# Nanobody edits against the DUF982 domain protein of Fererhizobium litorale

The binder, a nanobody (VHH), covered a mostly helical face of the DUF982 domain-containing protein from Fererhizobium litorale. Nonpolar side chains made up much of this surface, with acidic residues along its edge and a short loop between the helices. Every structure and outcome here came from computer prediction, and none was confirmed by experiment.

Target sequence: MVLKVWDSPVVFVDGKGIETITSTSSALRYLIENWAPDCGPLHLMAREVCMDVLEDLADREDARAAFVAAIEELGGTLMQ

Starting binder: EVQLVESGGGLVQAGGSLRLSCVASGITVGSAILAWYRQPPGNERDWVATIYRSMTEYADSVKGRFTVSRDNAKNTLYLQMNSLEPEDTATYYCWDYVKEIWGQGTLVTVSS

In silico complex, binder last:
Amino acid sequence: MVLKVWDSPVVFVDGKGIETITSTSSALRYLIENWAPDCGPLHLMAREVCMDVLEDLADREDARAAFVAAIEELGGTLMQ
Amino acid sequence: EVQLVESGGGLVQAGGSLRLSCVASGITVGSAILAWYRQPPGNERDWVATIYRSMTEYADSVKGRFTVSRDNAKNTLYLQMNSLEPEDTATYYCWDYVKEIWGQGTLVTVSS
Repeated sequence: MVLKVWDSPVVFVDGKGIETITSTSSALRYLIENWAPDCGPLHLMAREVCMDVLEDLADREDARAAFVAAIEELGGTLMQ
Repeated sequence: EVQLVESGGGLVQAGGSLRLSCVASGITVGSAILAWYRQPPGNERDWVATIYRSMTEYADSVKGRFTVSRDNAKNTLYLQMNSLEPEDTATYYCWDYVKEIWGQGTLVTVSS
């Protein structure tokens, strides 16, 4: 099973500390596990893009871009 | 190379409507992750709406008044703005999340 590893990781600070996400499958897991009622619409969009990528229906870098947008919406601070 | 060109802005009275267009080249609008943002005078850019395939999402401040759509044959993204208010005054931009490309923007001014 291919994890759909990205060309560069996403590193950010959330309420638990520094997080590093390197793949579409890890991103989807993070989005599901860190869902809250106050999550915005880009959280849901990112989950959809990640699922499409894992089904080979979209490019893995599309999931990375959508994930970055969702982290910024949540108030996460991107580090590189 | 990727290029996004917005148009359709102008002066409109409160309660009026406008439709903005964003013509894309170098990407396929039907499969891209695209958004509208707006920058009110003297303020930062605010997210307005995002479209991905059949999924659309809107900022709370525009929900019910604005509709994002696209025409794949013309490779064009649209923003239909109804019931405009003076606080909708801003320069409107389209954005490609993957290519990280902005258009040049189109100014919308809503007068009371």

Residues are numbered sequentially along each chain, without an antibody numbering scheme. Each mutant carried one edit and was compared with its parent, the best design up to that point.

## CDR3 and CDR2 over the helices

The first mutant had aspartate in place of Tyr97, a CDR3 residue that rested against the target's Ala69. Its predicted grip on the target loosened. The model could not place it with confidence, perhaps because a short, charged side chain was a poor substitute for a ring lying on a nonpolar surface.

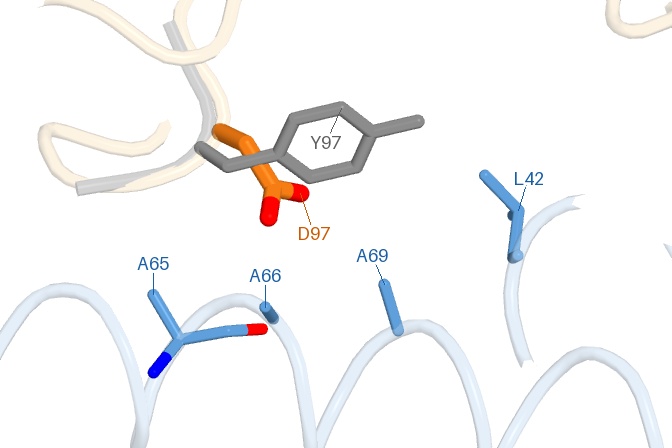
Aspartate in place of Tyr97 near the target's Leu42, Ala65, Ala66 and Ala69, with the old side chain gray, the new one orange and target residues blue, as in all close-ups. In every panel, a dashed line is a polar contact in that particular model; the discussion ignores those that don't recur across predictions.

Isoleucine in place of Tyr97 put a branched, nonpolar side chain where the ring had met the target's Ala69. This mutant was predicted to bind worse than the parent. Its pose was also uncertain, which suggested that being hydrophobic was not enough here.

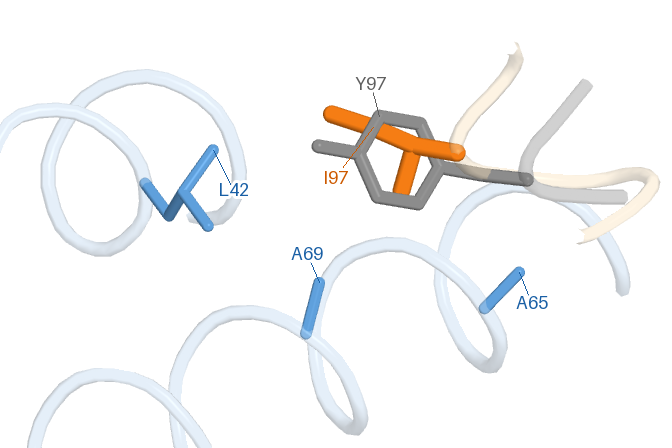
Isoleucine in place of Tyr97, with the target's Leu42, Ala65 and Ala69.

In CDR2, histidine in place of Glu57 replaced a side chain that lay against the target's Pro41 and Met45. The mutant was predicted to engage the target less strongly than the parent did. No reliable pose emerged, though a small, polar ring may have offered those nonpolar residues little.

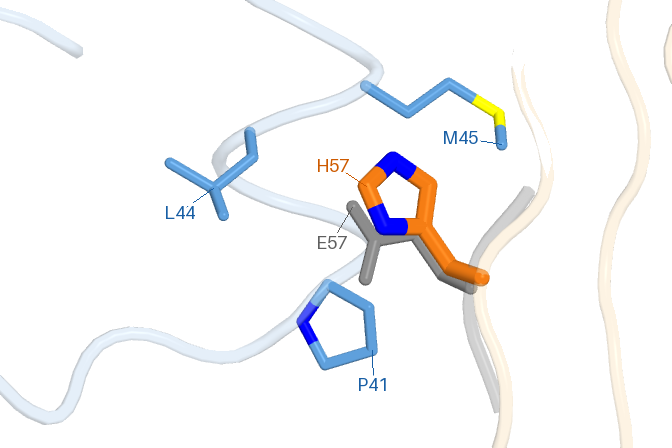
Histidine in place of Glu57, with the target's Pro41, Leu44 and Met45.

Valine in place of Tyr97 set a small hydrophobic residue at the contact with the target's Ala69. The edit reduced predicted affinity and left the binding mode unresolved. Aspartate, isoleucine and valine are all shorter than tyrosine and lack its flat ring, so the position probably needed that reach or shape.

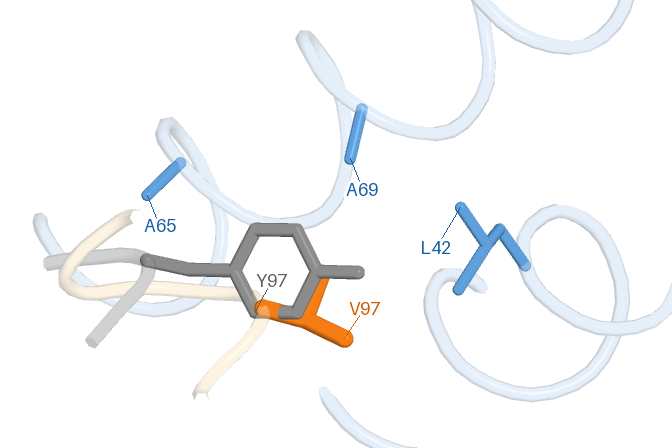
Valine in place of Tyr97, with the target's Leu42, Ala65 and Ala69.

Lysine in place of Thr50 changed a CDR2 residue that sat against the target's Leu42 and Met45. In predicted binding, the mutant underperformed the parent. It had no dependable pose, and a long, charged chain was likely hard to accommodate where a compact threonine had met hydrophobic neighbours.

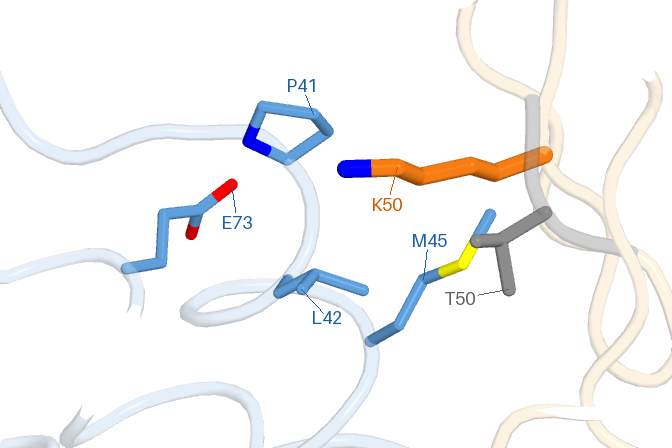
Lysine in place of Thr50, with the target's Pro41, Leu42, Met45 and Glu73.

## CDR2 around the target's Asp52

The binder's Arg53 formed a salt bridge with the target's Asp52 and a hydrogen bond to the backbone of its Leu57. With tyrosine in place of Arg53, the binder was expected to come out behind the parent. The model settled on no clear arrangement. Tyrosine can donate a hydrogen bond, but it lacks the positive charge that presumably helped hold this edge.

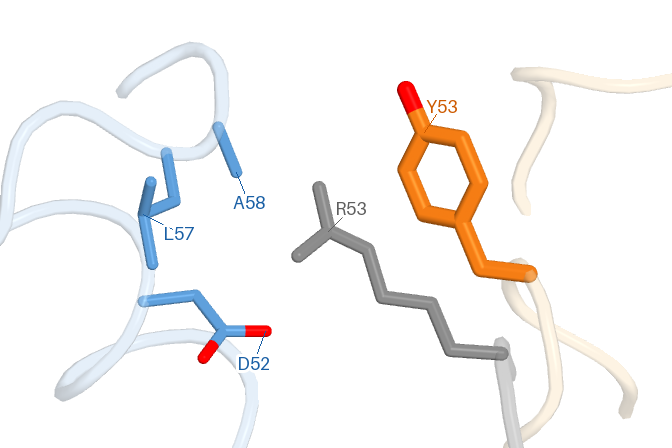
Tyrosine in place of Arg53, with the target's Asp52, Leu57 and Ala58.

Glycine in place of Arg53 removed the side chain that reached the target's Asp52 and Leu57. The modelled grip weakened, again without a trustworthy pose. Since both a large neutral ring and no side chain fell short, arginine's charge and hydrogen bonding seemed to matter more than bulk in this parent.

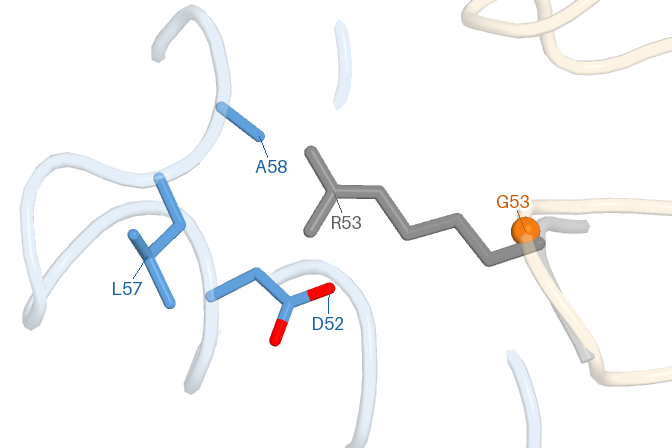
Glycine in place of Arg53, with the target's Asp52, Leu57 and Ala58.

Methionine in place of Tyr52 replaced a CDR2 ring that touched the target's Met45, Glu48 and Val49 and hydrogen-bonded to its Asp52. The prediction was for poorer binding. The mutant could not be positioned reliably, plausibly because flexible methionine supplied neither the ring's broad face nor its hydroxyl.

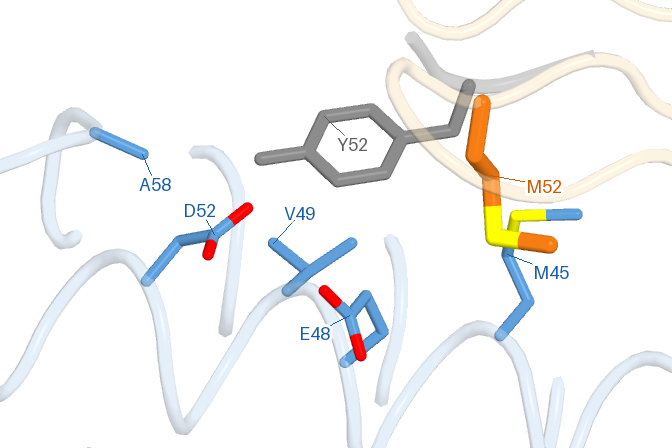
Methionine in place of Tyr52, laid onto the earlier design's pose, with the target's Met45, Glu48, Val49, Asp52 and Ala58.

## The CDR3 edge

Arginine in place of Glu100 reversed the charge of a CDR3 residue that had no consistent contact with the target. The mutant was predicted to engage the target more strongly, and it became the parent. Arg100 formed a salt bridge with the target's Glu72, while framework residue Trp47 lost contact with the target's Leu42. Turning a like charge into an opposite one near Glu72 was the likely benefit.

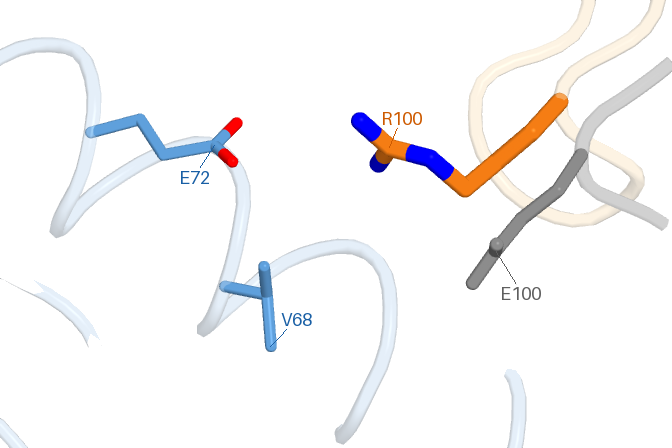
Arginine in place of Glu100, with the target's Val68 and Glu72.

Alanine in place of Val98 trimmed a CDR3 side chain that now touched the target's Asp62 and Ala65. The edit was about neutral for predicted affinity, so the parent stayed. Ala98 kept the Asp62 contact but no longer reached Ala65, which apparently contributed little through this position.

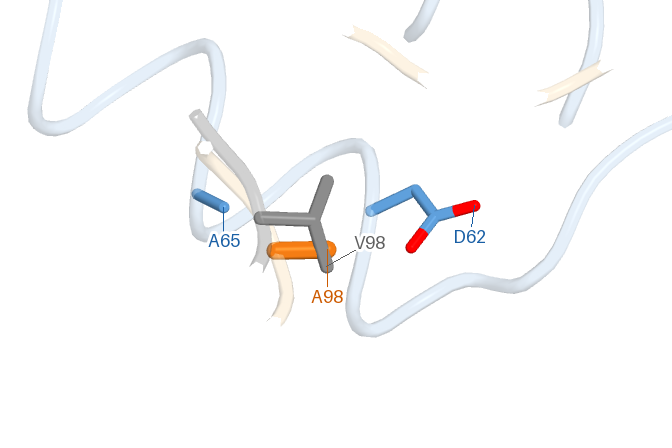
Alanine in place of Val98, with the target's Asp62 and Ala65.

## CDR2 and CDR1 at the nonpolar patch

Methionine in place of Glu57 put an uncharged, flexible chain at the contact with the target's Pro41 and Met45. The mutant roughly matched the parent in predicted binding and was not kept. Met57 still touched Pro41 but traded Met45 for Leu44, so simply removing the charge seemed to gain little.

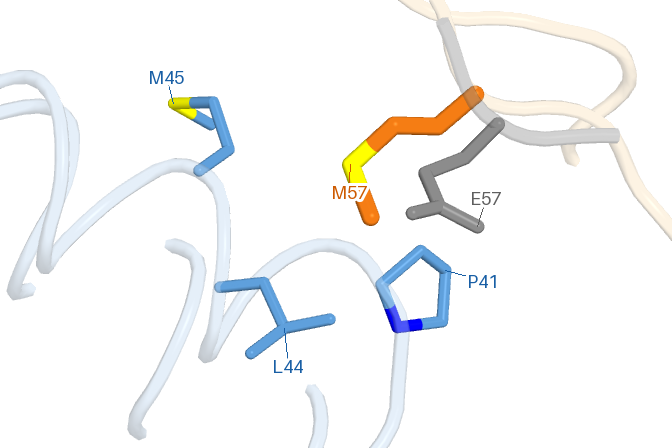
Methionine in place of Glu57, with the target's Pro41, Leu44 and Met45.

Tryptophan in place of Ile33 enlarged a CDR1 residue that leaned on the target's Val49. This mutant was expected to fall far behind the parent. No credible pose was found, and the double ring may have been too large for the space between the target's helices.

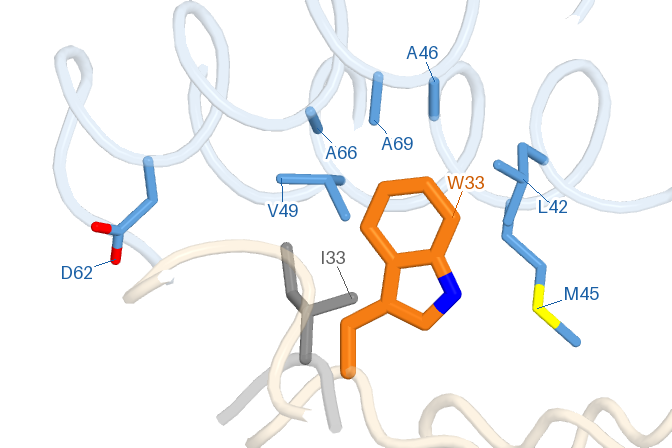
Tryptophan in place of Ile33, with the target's Leu42, Met45, Ala46, Val49, Asp62, Ala66 and Ala69.

Tryptophan in place of Glu57 brought a large aromatic side chain to the contact with the target's Pro41 and Met45. The predicted grip tightened greatly, and this mutant, which retained Arg100, became the parent.

Trp57 touched the same target residues as the glutamate had. Elsewhere, the binder's Ile33 gained contact with Met45 and its Trp47 regained Leu42, while its Tyr52 left Met45 and Glu48 and its Met55 left Leu44. These shifts alone did not explain so large a gain. The broad indole probably covered the patch better than the smaller histidine or the slender methionine could.

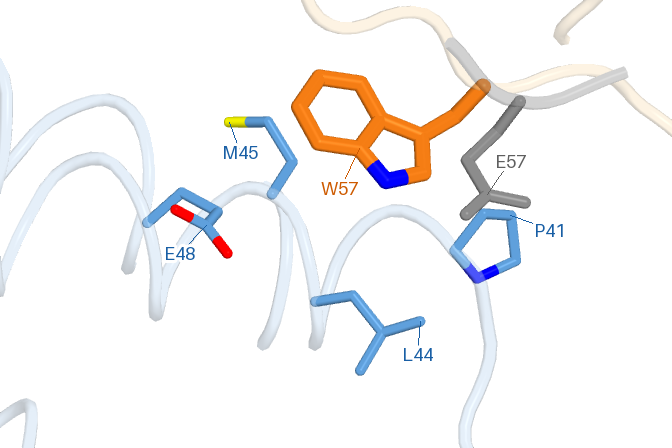
Tryptophan in place of Glu57, with the target's Pro41, Leu44, Met45 and Glu48.

## CDR2 beside the target's Glu48

Leucine in place of Met55 altered a CDR2 residue that lay against the target's Glu48. The mutant was predicted to bind about as well as the parent and was not carried forward. Leu55 made the same contact, and exchanging one nonpolar chain for another presumably changed little beside an acid.

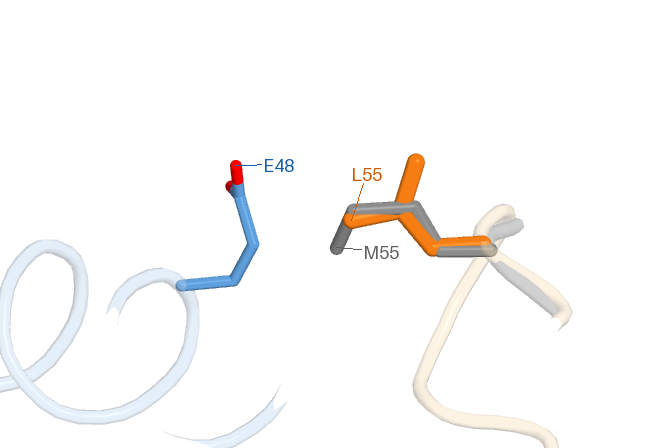
Leucine in place of Met55, with the target's Glu48.

Arginine in place of Met55 put a positive charge at that same contact with the target's Glu48. The mutant engaged the target more strongly in the prediction and became the parent. Arg55 lay along both Glu48 and Asp52 and formed salt bridges with them, a pairing unavailable to methionine or leucine and the likely source of the gain.

Other binder residues shifted too. Tyr52 gave up its hydrogen bond to the target's Asp52, met Ala58, and hydrogen-bonded to Asp62 and the backbone of Asp59. Ile33 lost contact with the target's Met45 and Val49.

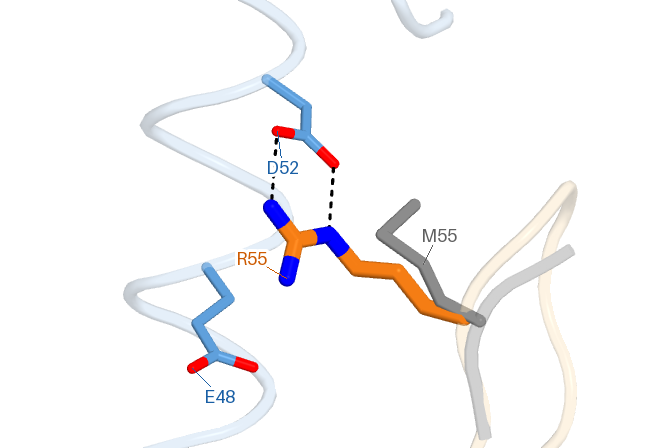
Arginine in place of Met55, with the old binder laid onto the new pose and the target's Glu48 and Asp52 drawn.

## CDR1 between the helices

Phenylalanine in place of Ile33 changed a residue that, in this parent, touched only the target's Asp62. The edit enhanced predicted affinity and was carried forward. Phe33 reached the target's Met45, Asp62, Ala65 and Ala66, while the binder's Val98 came away from Asp62. A single ring seemed to fill space that isoleucine left open without the bulk of tryptophan, although tryptophan had been tried in an earlier parent.

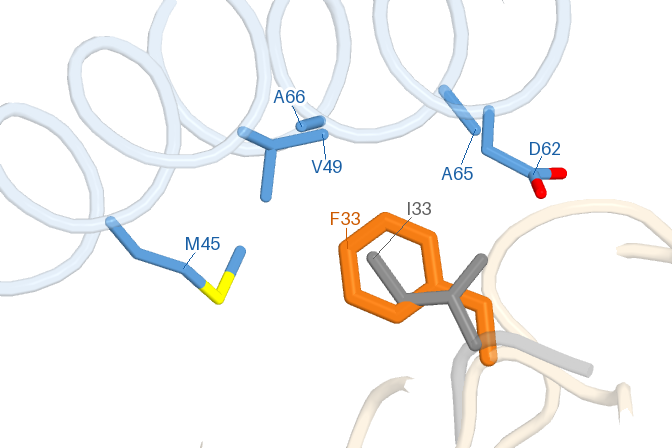
Phenylalanine in place of Ile33, with the target's Met45, Val49, Asp62, Ala65 and Ala66.

Glutamate in place of Phe33 exchanged the ring touching the target's Met45, Asp62, Ala65 and Ala66 for an acid. The mutant fell far short of the parent in predicted binding and was dropped. Glu33 touched only Asp62, bringing like charges close together, so repulsion and lost nonpolar packing probably both contributed.

The binder's Tyr52 left Ala58 and Asp62 for a hydrogen bond to Asp52, its Arg53 paired with Asp52, and its Trp57 touched Pro41. These renewed contacts evidently did not make up the loss.

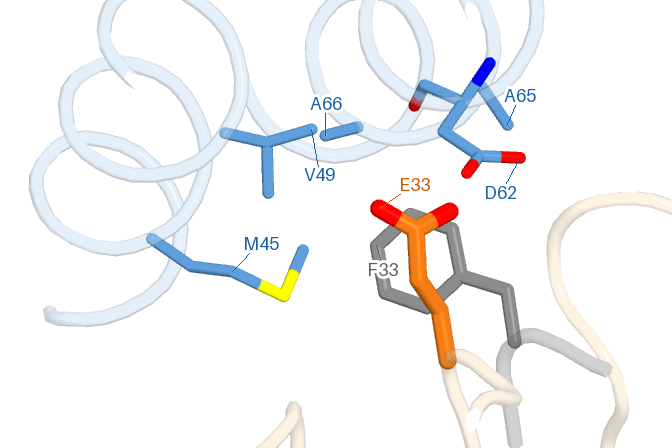
Glutamate in place of Phe33, with the target's Met45, Val49, Asp62, Ala65 and Ala66.

## The resulting interface

The best design overall combined Phe33, Arg55, Trp57 and Arg100. It was predicted to bind far better than the starting binder, and its interface was modelled with confidence.

Final binder: EVQLVESGGGLVQAGGSLRLSCVASGITVGSAFLAWYRQPPGNERDWVATIYRSRTWYADSVKGRFTVSRDNAKNTLYLQMNSLEPEDTATYYCWDYVKRIWGQGTLVTVSS

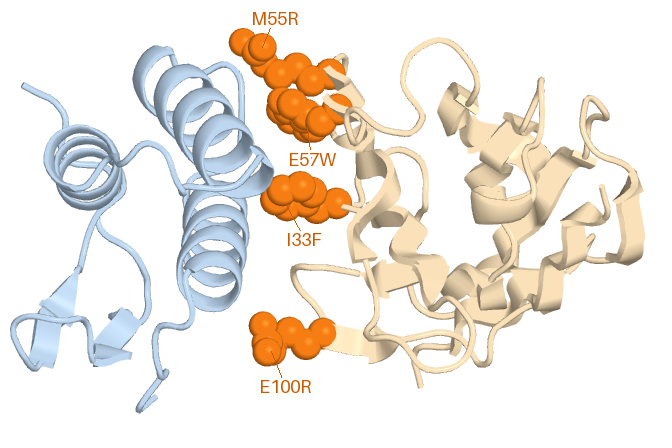
The whole final complex, with the target pale blue, the binder pale orange and side chains that differ from the start as orange spheres.

The predictions favored aromatic side chains over the target's nonpolar centre. In the final design, the binder's Phe33, Trp57 and Tyr97 all met the target's Met45, as did the compact Thr50. Phe33 extended to Ala65 and Ala66, and Tyr97 to Ala69. Trp57 had shifted to touch Val49 and hydrogen-bond to Glu48, while framework Trp47 covered Pro41 and Leu42. The binder's Tyr52 used both ring and hydroxyl, resting on Val49 and Ala58 and hydrogen-bonding to Asp62 and the Asp59 backbone.

Along the acidic edge, the predictions favored arginine: at binder position 55 for Glu48 and Asp52, and at 100 for Glu72. Arg53 was preferred to tyrosine or glycine in the starting design, but it ended up only touching the target's Ala58, so its final importance was untested. Position 98 tolerated alanine as well as valine.

The predictions disfavored tryptophan or glutamate at binder position 33, lysine at 50, methionine at 52, histidine at 57, and shorter, nonaromatic residues at 97. Overall they favored rings sized to each part of the nonpolar patch, with positive charge placed where it could reach the target's acids.